# Side-chain swaps in a minibinder against a gliding motility protein

The target is a gliding motility protein from Desulfobacterales, or possibly one domain of it. Its site lies mainly along a helix near the C-terminus, where small and hydrophobic residues sit among charged ones.

Target sequence: MAPEYDDVTFTEYTLGPEQLERIEDILSVDLVRSGVHSVLLIDMAGNIIAKGDNGQCEHDVYSLAALASANFAAVDTMAKIVGEDEFSLLFHKGETESIHFSKVQSEFLLISIFGKEVSLGLLRLKVAEAIEKIKDVWKQ

Starting design: SSKIAAILAGLSPRERQNLSDVLIVFIEEKSEDPDLSYEEAKELLENNKAEFMDFVLEFEIFRRFMEKYGLTPDEFFELLLAFLKMMIEANQ

A model of the two together, with the target as the first chain:
């Protein structure tokens, strides 16, 4: 079966293979090697743009991406109902695995799955740094 | 100090969160007490200033923050202490 990857076009941006490779390097080096178990960059429709994992995860990333985009849309709507443009933290704590969501500009989500070995505060700093590097790839 | 106050007044939500996160991560690593007063947290940071600033400056986001606002490392440390005070007072 062929890979699901194609050139990705979003609003006013088109990502070529070179840019996607650089984004995957950022996810691998800055997040996975820092202890994140699995990371996904997705669009708001749930399409996977880039991903990385530690080789020890067997998550169904396609189901996760679809559910994450729907969950974010619901939470985004709730934020507006209560008078917020967005919530500053979207995070689900599990007993062994936790999931963090962060918006990348207006069109993408960065989803990080991590365990107890990485604190939420450190994860958020690493995610903030990765997001800035991803933005730099798009500006090139 | 008026430079620092102006910067603090104009922080974006993402900038505020990043400053909050780096302070909380470092303080929690150095202290088991969840209820430090500002004076106690300030003393902890002052006693560990070199290690703290080395940690902060490992992150490109903070190096870019310093460039954006024209801050030296010493000025950034003073900004972080002022932000810490705001954080603790907002939670009282």
């Amino acid at each position: 079966m062929a890979p699901e990857y194609d050139d990705v076009t979003f609003t006013e941006y088109t990502l070529g293979p070179e840019q996607l490779e650089r984004i995957e390097d950022i996810l691998s080096v800055d997040l996975v090697r820092s202890g994140v178990h699995s990371v996904l960059l997705i669009d708001m429709a749930g399409n996977i743009i880039a991903k990385g994992d530690n080789g020890q995860c067997e998550h169904d990333v396609y189901s996760l991406a679809a559910l994450a985009s729907a969950n974010f849309a619901a939470v985004d709507t709730m934020a507006k109902i209560v008078g917020e443009d967005e919530f500053s933290l979207l995070f689900h704590k599990g007993e062994t695995e936790s999931i963090h969501f962060s918006k990348v500009q207006s069109e993408f989500l960065l989803i990080s799955i991590f365990g107890k070995e990485v604190s939420l505060g450190l994860l958020r700093l690493k995610v903030a740094e990765a997001i800035e590097k991803i933005k730099d790839v798009w500006k090139q | 100090s008026s430079k620092i106050a102006a910067i603090l007044a104009g922080l974006s939500p993402r900038e505020r969160q990043n400053l909050s996160d780096v302070l909380i991560v470092f303080i929690e690593e150095k202290s088991e007490d969840p209820d430090l007063s500002y004076e106690e947290a300030k003393e902890l940071l002052e006693n560990n200033k070199a290690e703290f600033m080395d940690f902060v400056l490992e992150f490109e986001i903070f190096r870019r923050f310093m460039e954006k606002y024209g801050l030296t490392p010493d000025e950034f440390f003073e900004l972080l202490l002022a932000f810490l005070k705001m954080m603790i007072e907002a939670n009282q």

All structures and binding outcomes here are computational predictions, not measurements. Each candidate is made from the best design so far and compared with it. Swaps always refer to the 92-residue binder, and residues numbered above 100 belong to the target.

## 1. Glu60Ile

Glu60, in the binder's fourth helix, hydrogen-bonds through its backbone to Glu129. With isoleucine here, the candidate ranks higher and becomes the best design so far. Ile60 keeps the bond and also packs against Glu129, although binder Phe59 loses contact with Lys126. The swap probably helps by replacing a negative charge beside an acidic residue with a nonpolar surface.

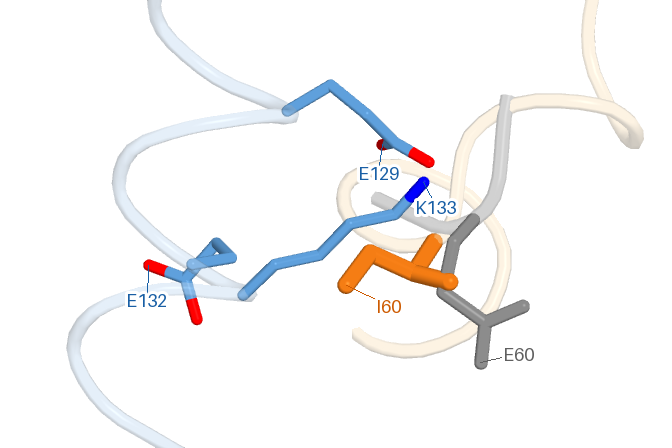
Glu60Ile near Glu129, Glu132 and Lys133, with the old side chain gray, the new one orange and target residues blue. Dashes in these pictures mark polar contacts in a single prediction; the text counts only contacts that most of the models share.

## 2. Asp21Trp + Phe59Gln

Asp21, in the second helix, forms a salt bridge with Arg124 and touches Leu125, while Phe59, in a loop, rests on Leu125 and Glu129. The candidate ranks far lower, and its placement on the target is too uncertain to assign contacts. Losing the charge pair, losing the ring or adding bulk could each be responsible.

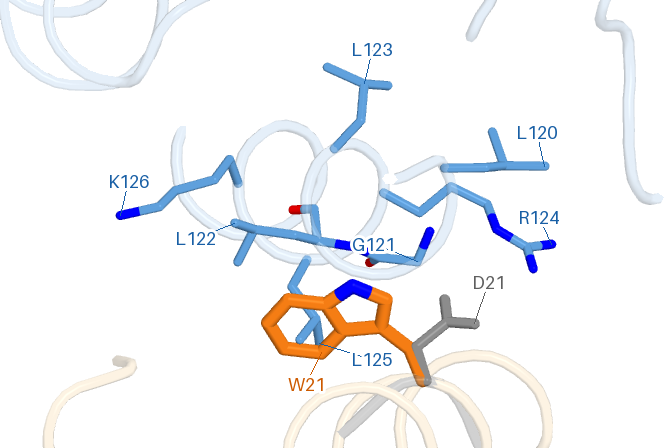
Asp21Trp, laid onto the earlier design's pose, near target residues Gly121, Arg124 and Leu125.

## 3. Phe59Glu

Here only the ring lying against Leu125 and Glu129 is replaced. The result is a poorer predicted binder. Glu59 gains a salt bridge with Lys126, but leaves Leu125 and brings like charge close to Glu129. The new pairing apparently cannot offset those costs.

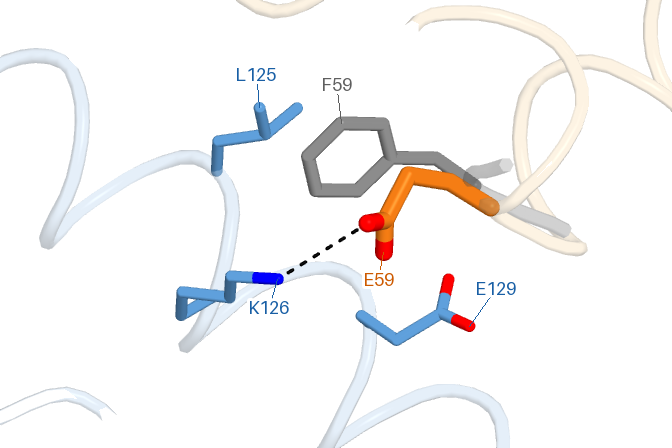
Phe59Glu with target Leu125, Lys126 and Glu129.

## 4. Ile61Tyr

Ile61, in the fourth helix, sits against Ala128 and Glu132. The tyrosine version underperforms in silico. Tyr61 retains Glu132 but loses Ala128, while binder Ile60 picks up Lys133. A compact branched side chain seems to fit over the small alanine better than a long ring.

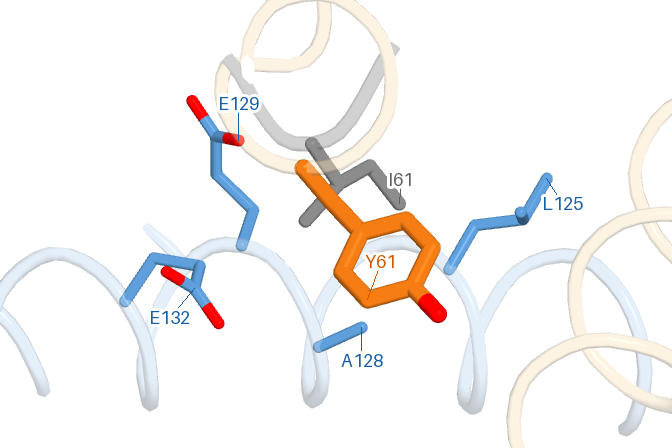
Ile61Tyr with target Leu125, Ala128, Glu129 and Glu132.

## 5. Phe59Gln + Ile60Ser

Both original residues lie against Glu129, and Phe59 also covers Leu125. Predicted binding is much poorer, with no reliable bound arrangement. Making adjacent hydrophobic residues polar plausibly strips away too much packing, though their shares cannot be separated.

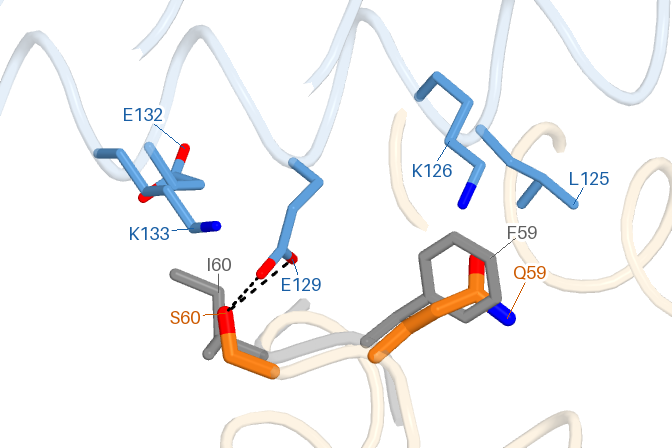
Phe59Gln + Ile60Ser near target Leu125, Lys126, Glu129, Glu132 and Lys133.

## 6. Asp21Glu

This swap lengthens the acid that pairs with Arg124 and touches Leu125. It ranks lower. Glu21 makes the same contacts, so they do not explain the decline; the shorter aspartate may hold the salt bridge with less flexibility.

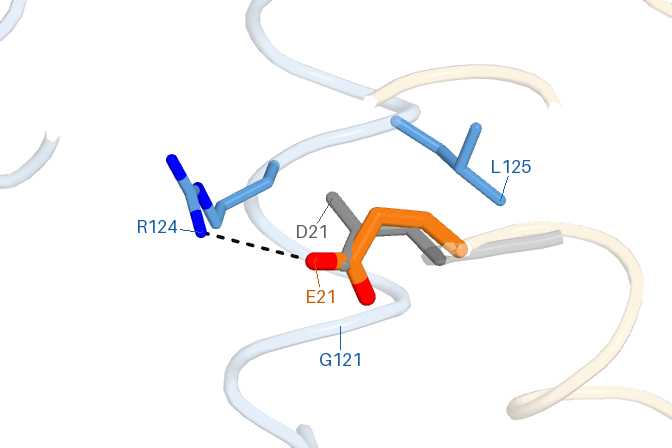
Asp21Glu with target Gly121, Arg124 and Leu125.

## 7. Phe62Tyr

Phe62 reaches from the fourth helix to Leu125. Adding a hydroxyl gives a poorer predicted binder. Tyr62 still meets Leu125, and binder Phe55 now does too. Perhaps the polar group is costly to bury in these hydrophobic surroundings.

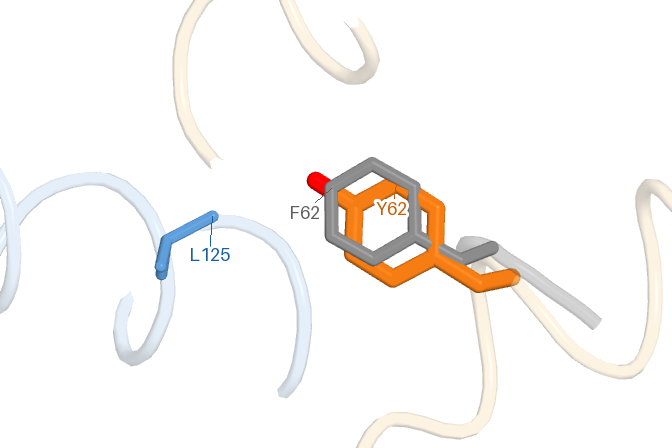
Phe62Tyr beside target Leu125.

## 8. Glu58Asp + Arg64Ile

Glu58, in the third helix, only grazes Glu129, whereas Arg64, in the fourth, forms salt bridges with Glu132 and Asp136. Together the swaps underperform in silico. Asp58 remains marginal, and Ile64 merely leans on Glu132. The lost salt bridges are the likelier cause, although neither swap is isolated.

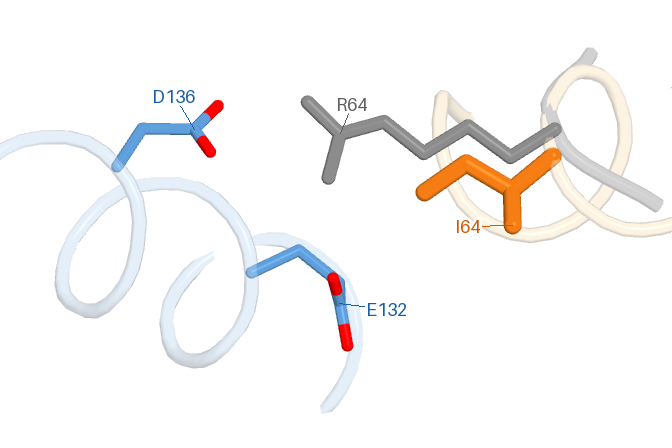
Arg64Ile with target Glu132 and Asp136.

## 9. Leu23Ser

Leu23, in the second helix, has no lasting contact with the target. The candidate ranks higher, and Ser23 is carried forward. Serine makes no steady contact either, so any benefit is presumably indirect, perhaps through the packing of the binder's own helices.

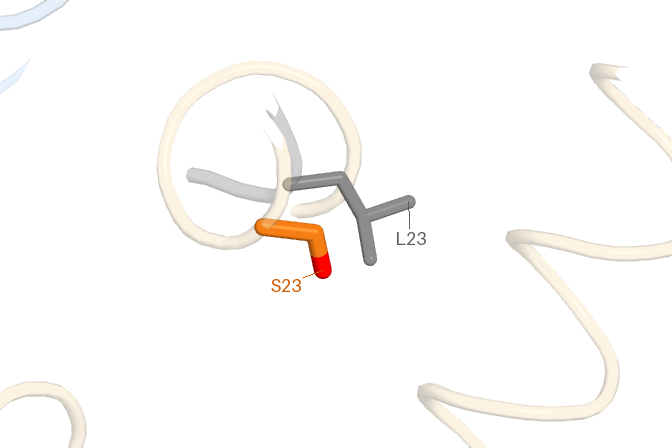
Leu23Ser, with no target residue close enough to draw.

## 10. Ser12Thr + Ile24Gln + Phe83Ile

These positions lie in a loop, the second helix and the fifth helix, respectively, and none consistently touches the target. The combination outperforms the best design so far in silico and replaces it. The new residues also stay off the interface, leaving the gain unexplained and no single swap creditable.

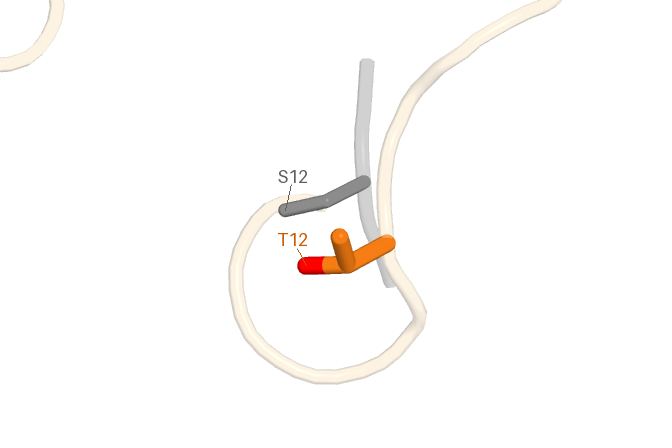
Ser12Thr, with no target residue within drawing range.

## 11. Gln17Glu + Asn18Phe + Arg64Lys

In the second helix, Gln17 lies against Arg124 and Asn18 brushes Leu125 and Ala128; Arg64 packs against Glu132 and bridges to it and Asp136. This candidate is a far poorer predicted binder.

Glu17 pairs with Arg124 and hydrogen-bonds to the target's Ser88, Phe18 meets Ala128, and Lys64 keeps the salt bridges. However, position 64 no longer packs against Glu132, and binder Ile61 loses its backbone hydrogen bond to Glu129. The new contacts may come at the expense of the fourth helix's seating.

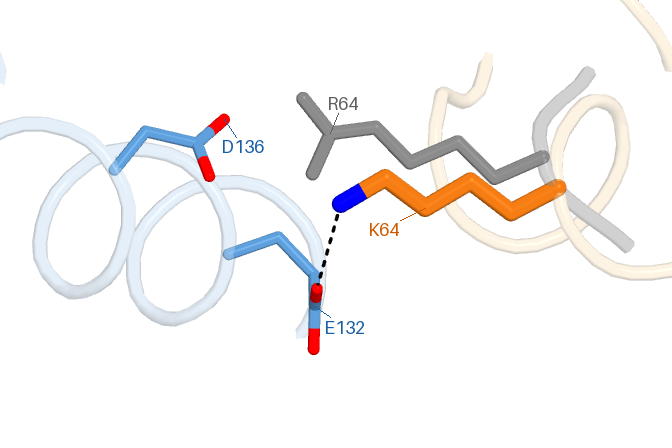
Arg64Lys with target Glu132 and Asp136.

## 12. Ile88Val

The binder's Ile88, in the fifth helix, makes no regular contact with the target. Shortening it leaves the ranking essentially unchanged, and isoleucine stays. Valine likewise sits outside the interface, where so modest a change seems to matter little.

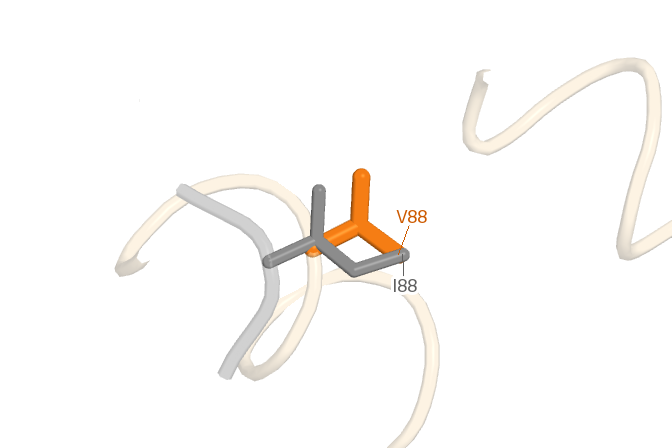
Ile88Val, with no target residue near enough to show.

## 13. Arg64Glu

This swap reverses the charge that pairs with Glu132 and Asp136. The candidate ranks far lower. Glu64 sets a negative charge beside both acids, probably turning attraction into repulsion, and renewed contact between binder Phe59 and Lys126 does not compensate.

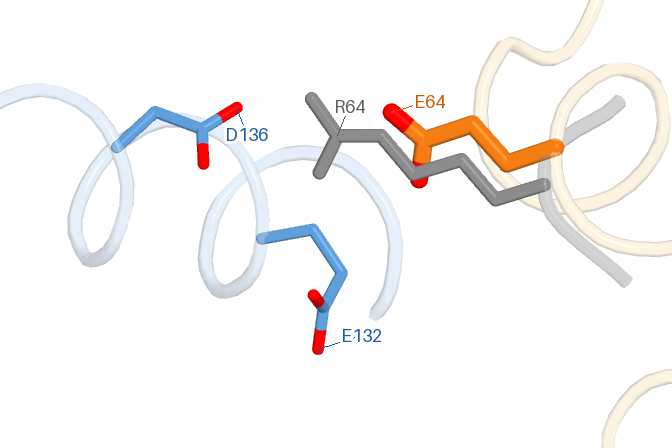
Arg64Glu facing target Glu132 and Asp136.

## 14. Ser23Asn + Phe55Trp

Neither Ser23 nor Phe55, in the third helix, holds a steady contact with the target. The pair yields a better predicted binder, and both swaps are kept. Asn23 remains off the interface, but Trp55 reaches Leu125. The larger ring plausibly extends the hydrophobic cover there, though Asn23 may also contribute.

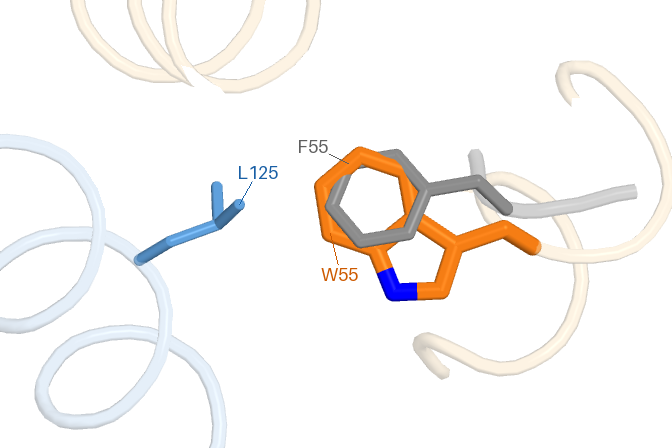
Phe55Trp beside target Leu125.

## 15. Asn47Asp + Trp55Phe

Both positions are in the third helix, where Asn47 stays clear of the target and Trp55 rests on Leu125. The candidate underperforms in silico. Asp47 gains no contact, Phe55 scarcely reaches Leu125, and binder Ile60 loses Lys133. This supports a role for tryptophan's reach, without excluding an effect of Asp47.

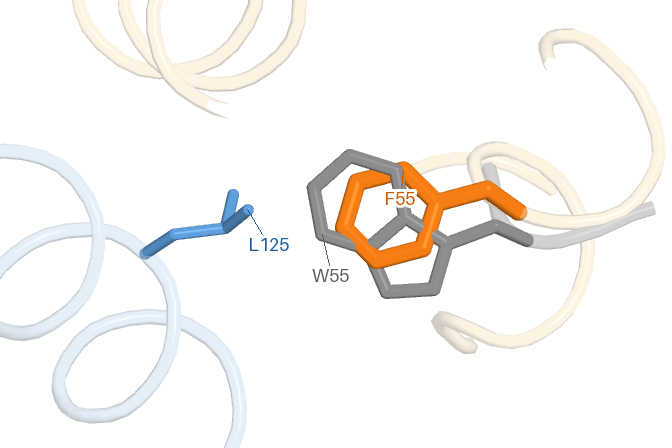
Trp55Phe beside target Leu125.

## 16. Phe59Asn

A small amide replaces the ring that spans Leu125 and Glu129. The candidate ranks lower. Asn59 still touches Glu129 and hydrogen-bonds to the Leu125 backbone, but the packing against that leucine is gone, as is binder Ile61's backbone bond to Glu129. As with glutamate, a polar contact seems a poor substitute for hydrophobic cover.

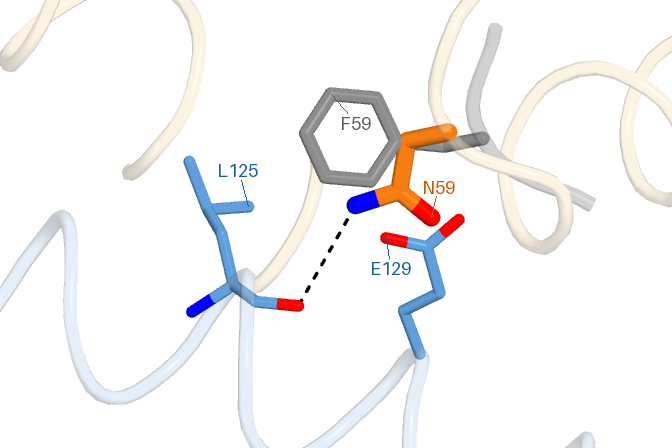
Phe59Asn with target Leu125 and Glu129.

## 17. Ile60Phe + Arg64Lys

Ile60 now lies against Glu129, Glu132 and Lys133, while Arg64 packs against Glu132 and pairs with it and Asp136. The candidate falls far lower in the ranking. Phe60 keeps the backbone bond to Glu129 but stops packing against it, Lys64 retains only the salt bridges, and binder Trp55 leaves Leu125. The fit appears to loosen, and either swap could be responsible.

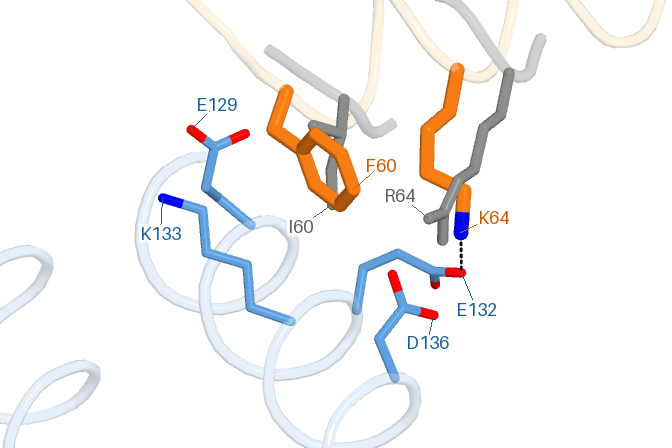
Ile60Phe + Arg64Lys with target Glu129, Glu132, Lys133 and Asp136.

## What the target asks of a binder

Candidate 14 is the best design overall. It carries Ser12Thr + Leu23Asn + Ile24Gln + Phe55Trp + Glu60Ile + Phe83Ile, ranks far higher than the start and has a confidently predicted interface.

Final design: SSKIAAILAGLTPRERQNLSDVNQVFIEEKSEDPDLSYEEAKELLENNKAEFMDWVLEFIIFRRFMEKYGLTPDEFFELLLAILKMMIEANQ

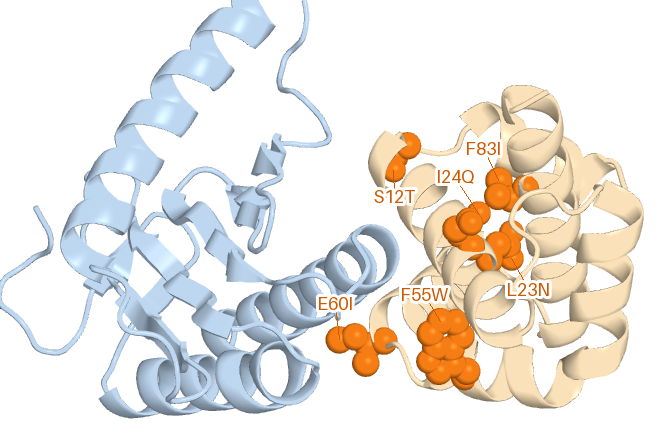
The final complex, with the target pale blue, the binder pale orange and side chains that differ from the start as orange spheres.

The predictions favor hydrophobic cover around the target's Leu125, supplied by the binder's Val22, Trp55, Phe59 and Phe62, with Val25 over neighboring Gly121 and Leu122. At positions 60 and 61 they favor branched nonpolar isoleucines, which together pack along Ala128, Glu129, Glu132 and Lys133 while their backbones hydrogen-bond to Glu129.

Complementary charges flank this patch. Short, acidic Asp21 pairs with Arg124, which Gln17 also hydrogen-bonds, and Arg64 engages Glu132 and Asp136. Lysine at 64 preserves the salt bridges, but both candidates containing it rank far lower, in each case with other swaps present.

The predictions disfavor polar residues at 59, tyrosine at 61 or 62, a longer acid at 21 and, most strongly among the single swaps, a negative charge at 64.